The target is pyrroloquinoline quinone biosynthesis protein PqqD.

Target sequence: MKSKVNFDAAYIPSEDLVCREIEGELIIVPLVAGMGDIEDELFTLNETGRAVWAKLDGKKSLKAVTEELSAEYEAPPDEIKRDVIGLAEELLKRKMIVEASKK

Starting antibody Fv, numbered sequentially along each chain: VH: QVQLVQSGAEVKKPGASVKVSCKASGYTFTNYYINWMRQAPGQGLEWMGWINPDNGDTTYADKFQGRVTFTLDTSISTAYMELSRLRSDDTAVYYCARRFGVPGFYSVNKLIWGQGTLVTVSS VL: DVVMTQSPLSLPVTLGQPASISCRSSQSFTVLGGLYFLHWYLQKPGQSPQLLIYLASFLKSGVPDRFSGSGSGTDFTLKISRVEAEDVGVYYCMQLHKLRYTFGQGTKLEIK

This is the structural model for those sequences.
Amino acid sequence: MKSKVNFDAAYIPSEDLVCREIEGELIIVPLVAGMGDIEDELFTLNETGRAVWAKLDGKKSLKAVTEELSAEYEAPPDEIKRDVIGLAEELLKRKMIVEASKK
Amino acid sequence: QVQLVQSGAEVKKPGASVKVSCKASGYTFTNYYINWMRQAPGQGLEWMGWINPDNGDTTYADKFQGRVTFTLDTSISTAYMELSRLRSDDTAVYYCARRFGVPGFYSVNKLIWGQGTLVTVSS
Amino acid sequence: DVVMTQSPLSLPVTLGQPASISCRSSQSFTVLGGLYFLHWYLQKPGQSPQLLIYLASFLKSGVPDRFSGSGSGTDFTLKISRVEAEDVGVYYCMQLHKLRYTFGQGTKLEIK
Repeated sequence: MKSKVNFDAAYIPSEDLVCREIEGELIIVPLVAGMGDIEDELFTLNETGRAVWAKLDGKKSLKAVTEELSAEYEAPPDEIKRDVIGLAEELLKRKMIVEASKK
Repeated sequence: QVQLVQSGAEVKKPGASVKVSCKASGYTFTNYYINWMRQAPGQGLEWMGWINPDNGDTTYADKFQGRVTFTLDTSISTAYMELSRLRSDDTAVYYCARRFGVPGFYSVNKLIWGQGTLVTVSS
Repeated sequence: DVVMTQSPLSLPVTLGQPASISCRSSQSFTVLGGLYFLHWYLQKPGQSPQLLIYLASFLKSGVPDRFSGSGSGTDFTLKISRVEAEDVGVYYCMQLHKLRYTFGQGTKLEIK
């Protein structure tokens, strides 16, 4: 199945979830049926995942998020881009983020 | 698809060492910790520790500290577990496993397991 | 290290009867909102462990609703309202804390 994220679009966390920090990881708890669950699986964001999550503000595109992380981390830029896209795709598939509307 | 394929069954005498391999495929090897676990016949699962293939960092469970060593060959996406000074109560199936997910975003509880490697220690 | 203690370790049950398995943790891992990283697995003969219940009380999709989990603090319980032949195997509680996995000893459920 092909990627469904738009690298030039901005994304924002869904209003239908709650985040809780548990032992250094950020657990995402859905508030509505059908969110977050392909097989009733709950997920956490580790330190790097939280860094991406914190930048999803509905204003910065995934491209801009990638550029900021590339300036903050010593990982190869192509790896950062791949990881940001992969993470965003999994979040979007589970309806944990939504594409921000242009205004 | 993600797979972890382990080396075959081994029979060892007390006092020997065993080295079990775990070859990863279908993902970027350095992005996921490899956990090692074992299960003795009729007993529960025991976590032995993990290795981070990105930098080689290891953590060993207290019970195995000093007897177990985790190593890597990243050129062939393979992790190894070596257990030394084997005793009869080390007879178990040994597993490698990684968390389900993508970098930065992992399942709370789901693991992807290797098929297991039976190690038998007998005189 | 955290120790997880299950009871009973052997559980012979008549078909159709209820079963209850207890799991006690040596340390309490209370989390905001009452979520505990305590999971229940079933290992059928010759198979890898398969998840039944996660975060103490959430039933995995496809698991029959005769299974339930409860508990808080250090004490957790798995219940089967009516045992069926397919329920045979070894039940484990498991806790993931700071990337460390701790398993209970297992409870072997069998039909008598």

Every structure and binding outcome here comes from prediction, and none has been measured.

## Design 1: heavy-chain 110

The heavy-chain mutation K110E is computed to be unfavorable relative to the starting antibody, which remains the current lead. In CDR-H3, K110 forms a salt bridge with target E39 and rests against target E41. With glutamate there, no reliable binding pose emerges, probably because a negative charge now faces an acidic loop.

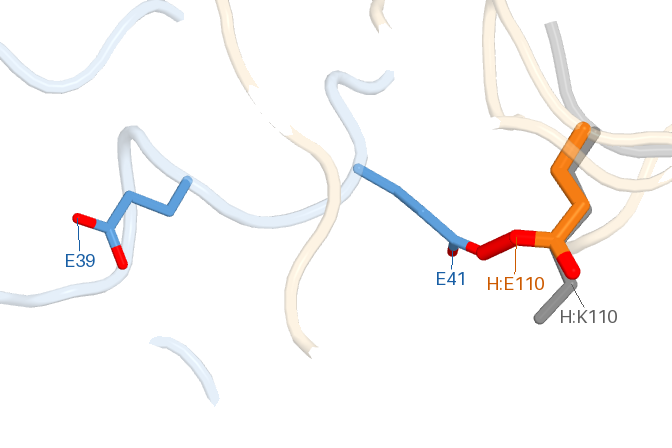
Heavy-chain K110E beside target E39 and E41, with the old side chain in gray, the new one in orange and target residues in blue. These views use one predicted model apiece and draw its polar contacts as dashes; some don't hold up in repeat predictions, and the text doesn't count them.

## Design 2: heavy-chain 101

Heavy-chain G101P is computed to be unfavorable. G101 has no consistent target contact, so lost contacts cannot explain why the complex becomes uncertain. Proline may deny CDR-H3 a backbone shape that glycine allows.

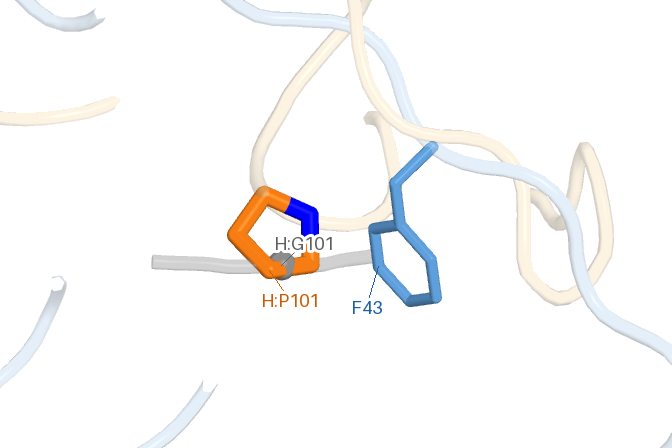
Heavy-chain G101P laid onto the current lead's pose, near target F43.

## Design 3: heavy-chain 107

For heavy-chain S107K, the computed effect is unfavorable. Serine hydrogen-bonds to target E41 and lies against target F43, whereas the lysine variant cannot be placed with confidence. A positive charge might seem to suit E41, but the long side chain may not fit where a small hydroxyl does.

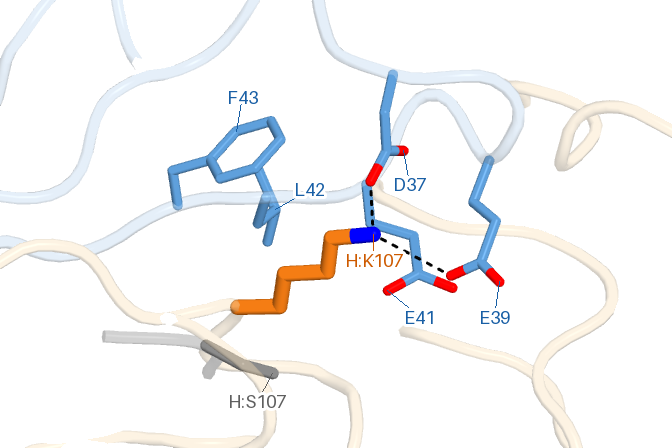
Heavy-chain S107K among target D37, E39, E41, L42 and F43.

## Design 4: heavy-chain 106

The heavy-chain mutation Y106F is computed to be unfavorable. Y106 pairs its backbone with that of target T44 and touches target N46. Phenylalanine could in principle do the same, so these contacts do not explain why removing the hydroxyl leaves the pose in doubt.

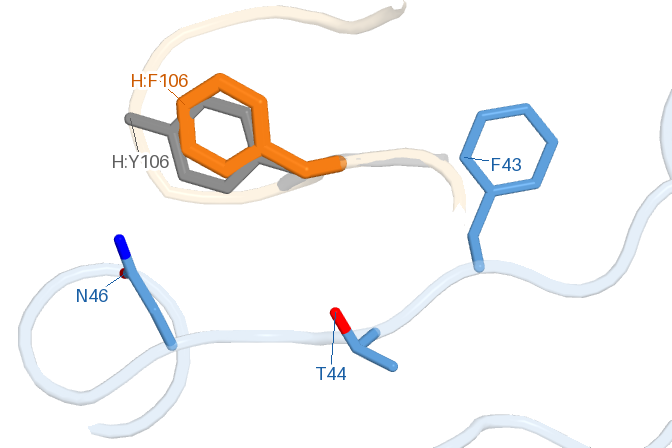
Heavy-chain Y106F with target F43, T44 and N46.

## Design 5: heavy-chain 108, light-chain 37 and 60

Together, heavy-chain V108W and light-chain F37W and K60R are computed to be unfavorable. In the current lead, heavy-chain V108 makes a backbone hydrogen bond with target L42 and nestles against L42, F43 and T44. Light-chain F37 meets target I22 and I27, while light-chain K60 only grazes target E39 and D40. The variant has no dependable pose. The tryptophans may crowd the interface, but no single mutation can be blamed.

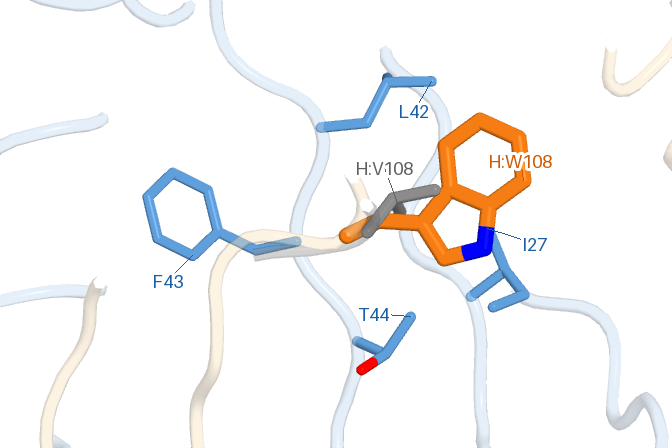
Heavy-chain V108W with target I27, L42, F43 and T44.

## Design 6: light-chain 54

Light-chain Y54K has an unfavorable computed outcome. This framework tyrosine hydrogen-bonds to the backbone of target D40 and lies against D40 and L42. Lysine leaves the docking unresolved, perhaps because a flexible, charged chain replaces a broad ring suited to covering leucine.

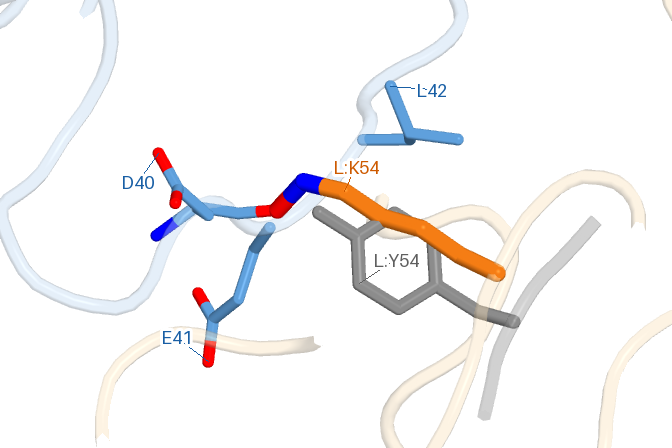
Light-chain Y54K beside target D40, E41 and L42.

## Design 7: heavy-chain 100 and 104, light-chain 37

The combination of heavy-chain F100L and G104R with light-chain F37V is computed to be unfavorable. Heavy-chain F100 normally touches target F43, and heavy-chain G104 bonds backbone to backbone with target N46. No clear pose survives the change. Arginine may be too large for the glycine site, and the smaller replacements for phenylalanine may cover target F43, I22 and I27 less well.

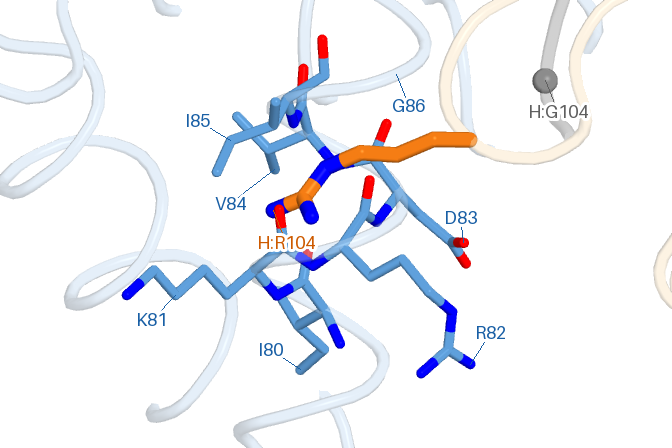
Heavy-chain G104R laid onto the current lead's pose, with target I80 through G86.

## Design 8: heavy-chain 106

Heavy-chain Y106Q is computed to be unfavorable. Glutamine keeps a polar tip but lacks the ring, and the arrangement along target T44 and N46 is no longer predicted reliably. Taken with Y106F, this suggests that neither a ring nor polarity alone replaces tyrosine.

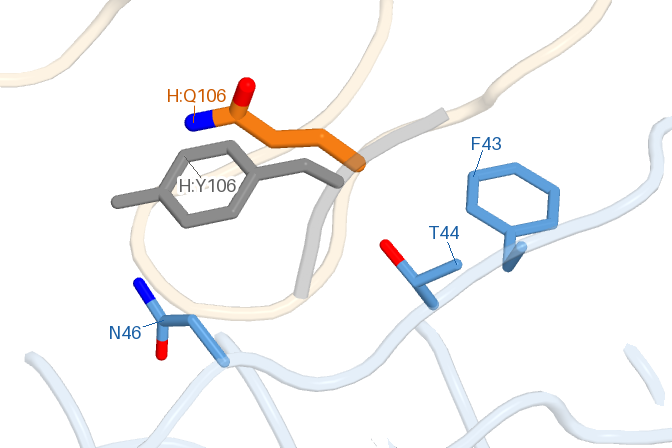
Heavy-chain Y106Q with target F43, T44 and N46.

## Design 9: heavy-chain 99 and 105, light-chain 37

With heavy-chain R99S and F105M plus light-chain F37L, the computed result is unfavorable. Heavy-chain R99 forms a salt bridge with target E25, and heavy-chain F105 occupies a largely hydrophobic patch formed by target F43, L45, L87, E90, L91, R94 and M96. The variant's placement is uncertain. Methionine may fill that patch poorly, though losing the arginine or the light-chain ring could also matter.

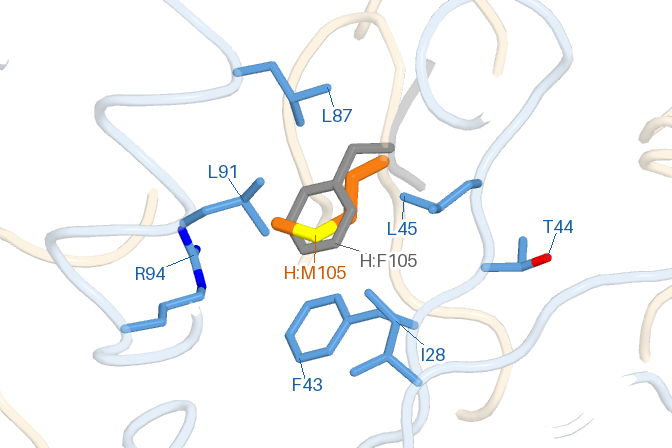
Heavy-chain F105M among target I28, F43, L45, L87, L91 and R94.

## Design 10: heavy-chain 103 and 107, light-chain 32

Heavy-chain P103M and S107R, joined by light-chain L32N, are computed to be unfavorable. Heavy-chain P103 sits against target D83, and light-chain L32 just brushes target R20. The variant yields no trustworthy complex. As with S107K, a long basic residue may overfill the serine site, but its effect is not isolated here.

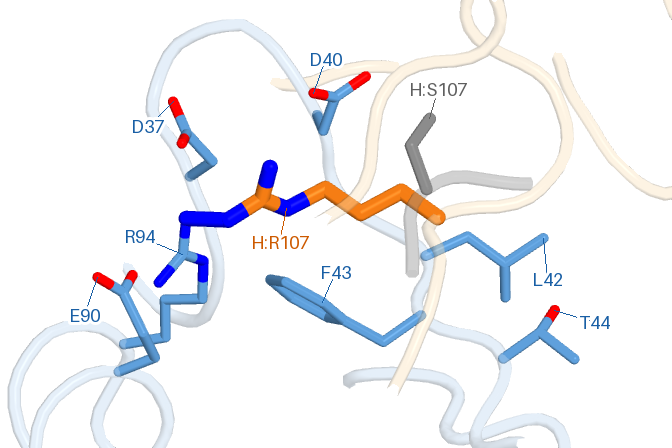
Heavy-chain S107R with target D37, D40, L42, F43, T44, E90 and R94.

## Design 11: heavy-chain 104 and 110, light-chain 96

Combining heavy-chain G104T and K110D with light-chain L96V is computed to be unfavorable. The binding mode becomes unclear. Threonine may strain the backbone that pairs with target N46, and aspartate, like glutamate earlier, may repel target E39 and E41. Light-chain L96 has no regular target contact to lose.

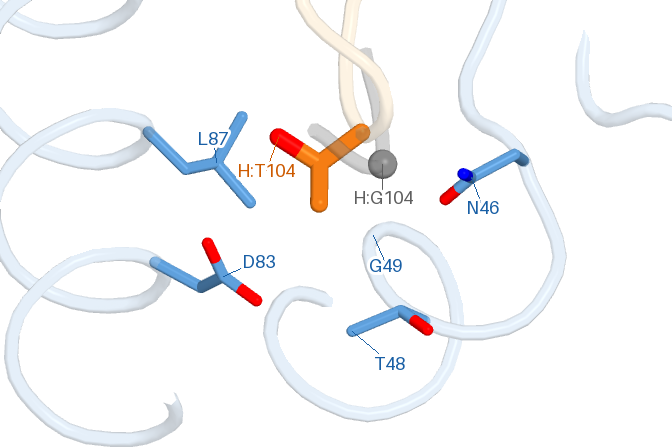
Heavy-chain G104T near target N46, T48, G49, D83 and L87.

## Design 12: heavy-chain 103, 104 and 108

As a set, heavy-chain P103D, G104Y and V108L are computed to be unfavorable, so the starting antibody is still the current lead. No convincing pose is found. Aspartate could repel target D83, while the larger residues could disturb backbone pairing with target N46 and L42. These effects cannot be separated.

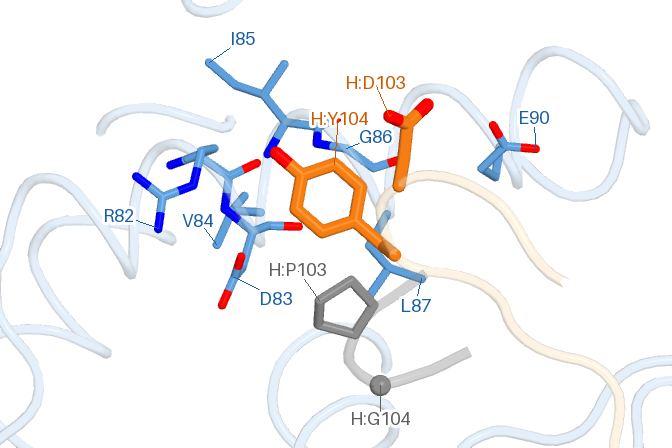
Heavy-chain G104Y and P103D laid onto the current lead's pose, with target R82 through L87 and E90.

## Design 13: heavy-chain 54

Heavy-chain D54Y is computed to be strongly favorable, and this design becomes the current lead. The CDR-H2 aspartate has no lasting target contact, whereas tyrosine hydrogen-bonds to target R82 and D83 and leans on R82. Further along that helical surface, heavy-chain N31 gains a hydrogen bond to target E90, and heavy-chain F100 reaches target E90 and R94.

The salt bridge from heavy-chain R99 to target E25 disappears, as does a hydrogen bond from heavy-chain Y106 to target T44, although their backbone pairing stays. The predicted gain could reflect the new contacts, the removal of a negative charge near target D83, or both.

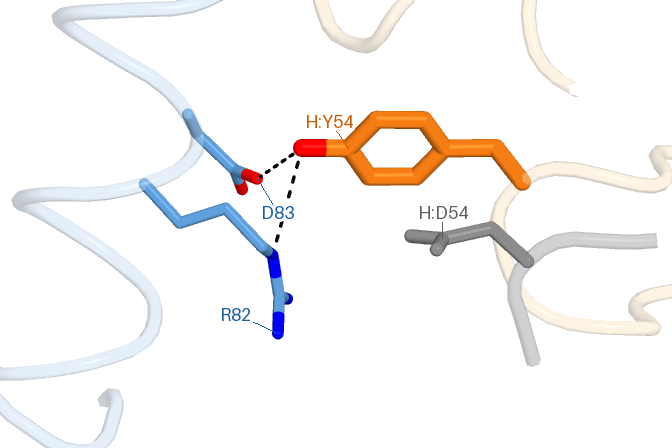
Heavy-chain D54Y beside target R82 and D83, with the old binder laid onto the new pose.

## Design 14: light-chain 31, 32 and 97

Adding light-chain V31G, L32S and H97R is computed to be favorable, and all three join heavy-chain D54Y in the current lead. In the preceding lead, light-chain H97 only skims target E23; arginine forms a salt bridge with it. Light-chain G31 gives up most of valine's contact with target I22 and E23, while S32, like the leucine it replaces, stays peripheral.

Light-chain T30 gains a backbone hydrogen bond to target E23, and light-chain F37 now touches E23 too. Heavy-chain V108 gains contact with target F43, while light-chain L35 leaves target I22. Better engagement of E23 plausibly outweighs the lost packing, but the credit belongs to the group.

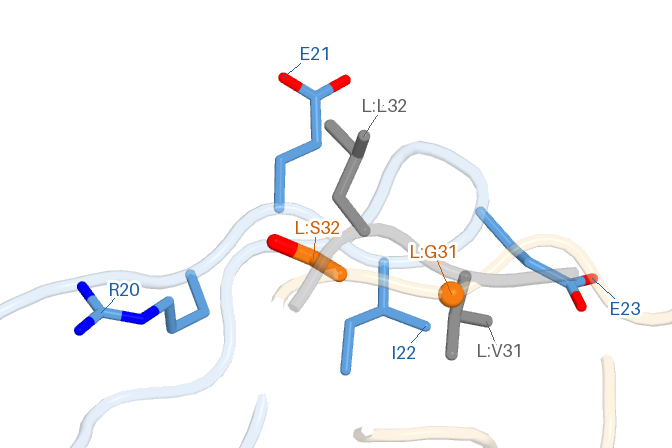
Light-chain V31G and L32S beside target R20, E21, I22 and E23.

## Design 15: heavy-chain 54

Heavy-chain Y54G is computed to be roughly neutral, and the current lead keeps tyrosine. Glycine loses the contacts with target R82 and D83, while light-chain L35 returns to target I22. The tyrosine's contacts therefore seem dispensable in this background, suggesting that D54Y helps largely by removing aspartate.

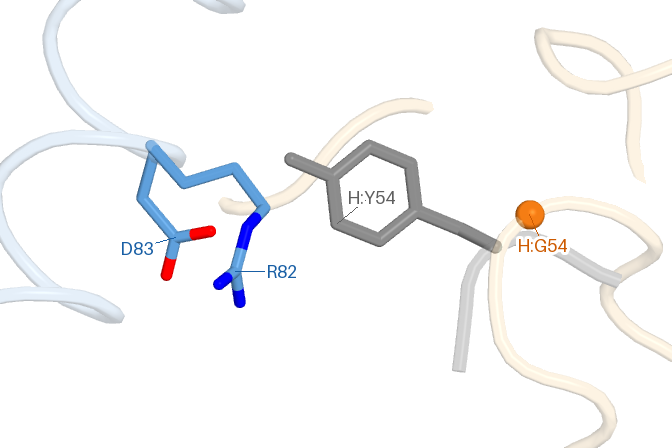
Heavy-chain Y54G with target R82 and D83.

## Design 16: heavy-chain 103

The computed effect of heavy-chain P103L is strongly unfavorable. Where proline touches only target D83, leucine also reaches target T48, G49, V52 and L87 and pairs its backbone with target N46. However, the pose shifts. Heavy-chain N31 and Y32 make new contacts around target E90, but heavy-chain F100 leaves target F43, and heavy-chain Y54 loses its hydrogen bonds.

Since Y54G sheds those bonds at little predicted cost, the wider displacement is the likelier cause. A residue can gain contacts while the interface as a whole suffers.

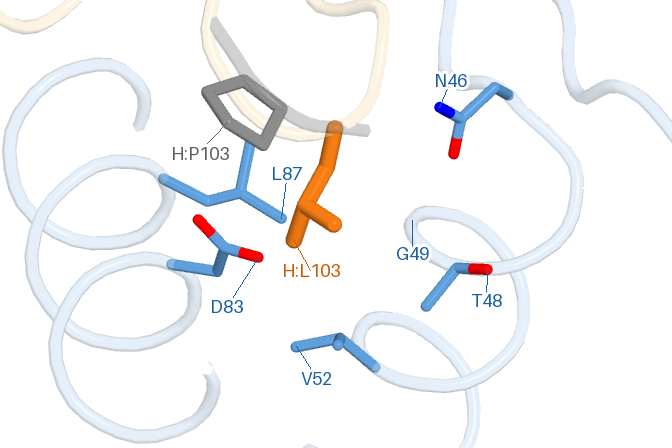
Heavy-chain P103L among target N46, T48, G49, V52, D83 and L87.

## Design 17: heavy-chain 108

Heavy-chain V108N is computed to be unfavorable and is not kept. Asparagine preserves the backbone bond and packing with target L42, but trades valine's packing against target F43 and T44 for a hydrogen bond to T44. Elsewhere, heavy-chain N109 gains contact with target L42 as light-chain F58 loses it. Light-chain S32 bonds to target E21, while light-chain T30 and F37 lose interactions with target E23. The new hydrogen bonds may not repay the cost of placing a polar amide in a largely nonpolar site.

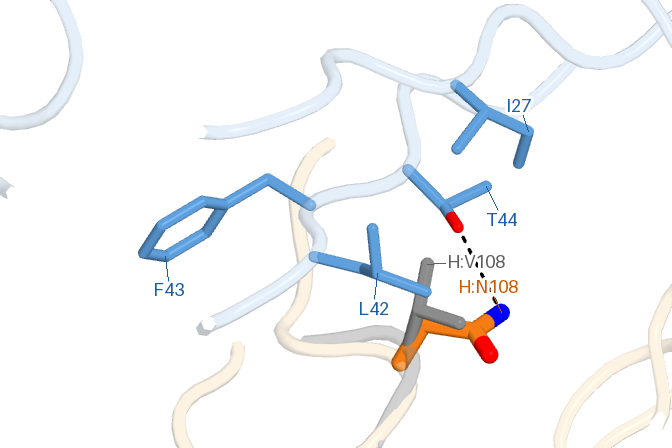
Heavy-chain V108N with target I27, L42, F43 and T44.

## The resulting antibody

Design 14 is the best overall and is computed to be far more favorable than the start. It carries heavy-chain D54Y and light-chain V31G, L32S and H97R.

Final sequence: VH: QVQLVQSGAEVKKPGASVKVSCKASGYTFTNYYINWMRQAPGQGLEWMGWINPYNGDTTYADKFQGRVTFTLDTSISTAYMELSRLRSDDTAVYYCARRFGVPGFYSVNKLIWGQGTLVTVSS VL: DVVMTQSPLSLPVTLGQPASISCRSSQSFTGSGGLYFLHWYLQKPGQSPQLLIYLASFLKSGVPDRFSGSGSGTDFTLKISRVEAEDVGVYYCMQLRKLRYTFGQGTKLEIK

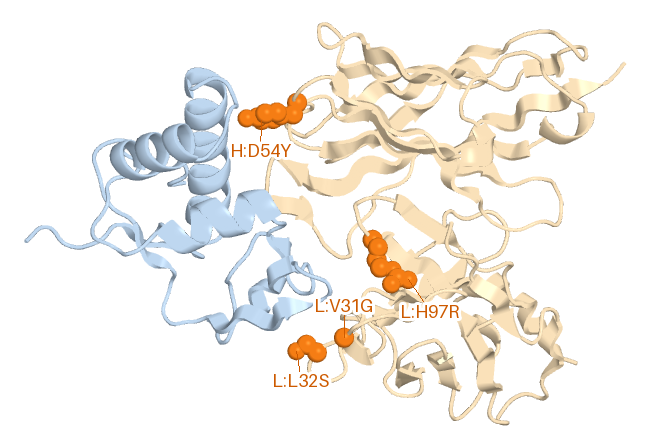
The final complex, with the target in pale blue, the antibody in pale orange and side chains that differ from the start as orange spheres.

## What PqqD wants from a binder

The predictions favor a CDR-H3 whose backbone pairs with target N46, T44 and L42 through heavy-chain G104, Y106 and V108, with aromatic F100 and F105 covering the surface around target F43. They favor keeping heavy-chain glycine at 101, proline at 103, tyrosine at 106, small polar serine at 107 and compact nonpolar valine at 108.

Around this core, the preferred light chain keeps Y54 against target D40 and L42, and F37 against target I22 and I27. It also offers R97 to target E23, a choice tested only alongside small residues at light-chain 31 and 32.

On the heavy chain, the predictions argue against acidic residues at 110 and aspartate at 54, where either tyrosine or glycine serves. They also disfavor long basic side chains at 107 and added bulk at 103 that shifts the pose.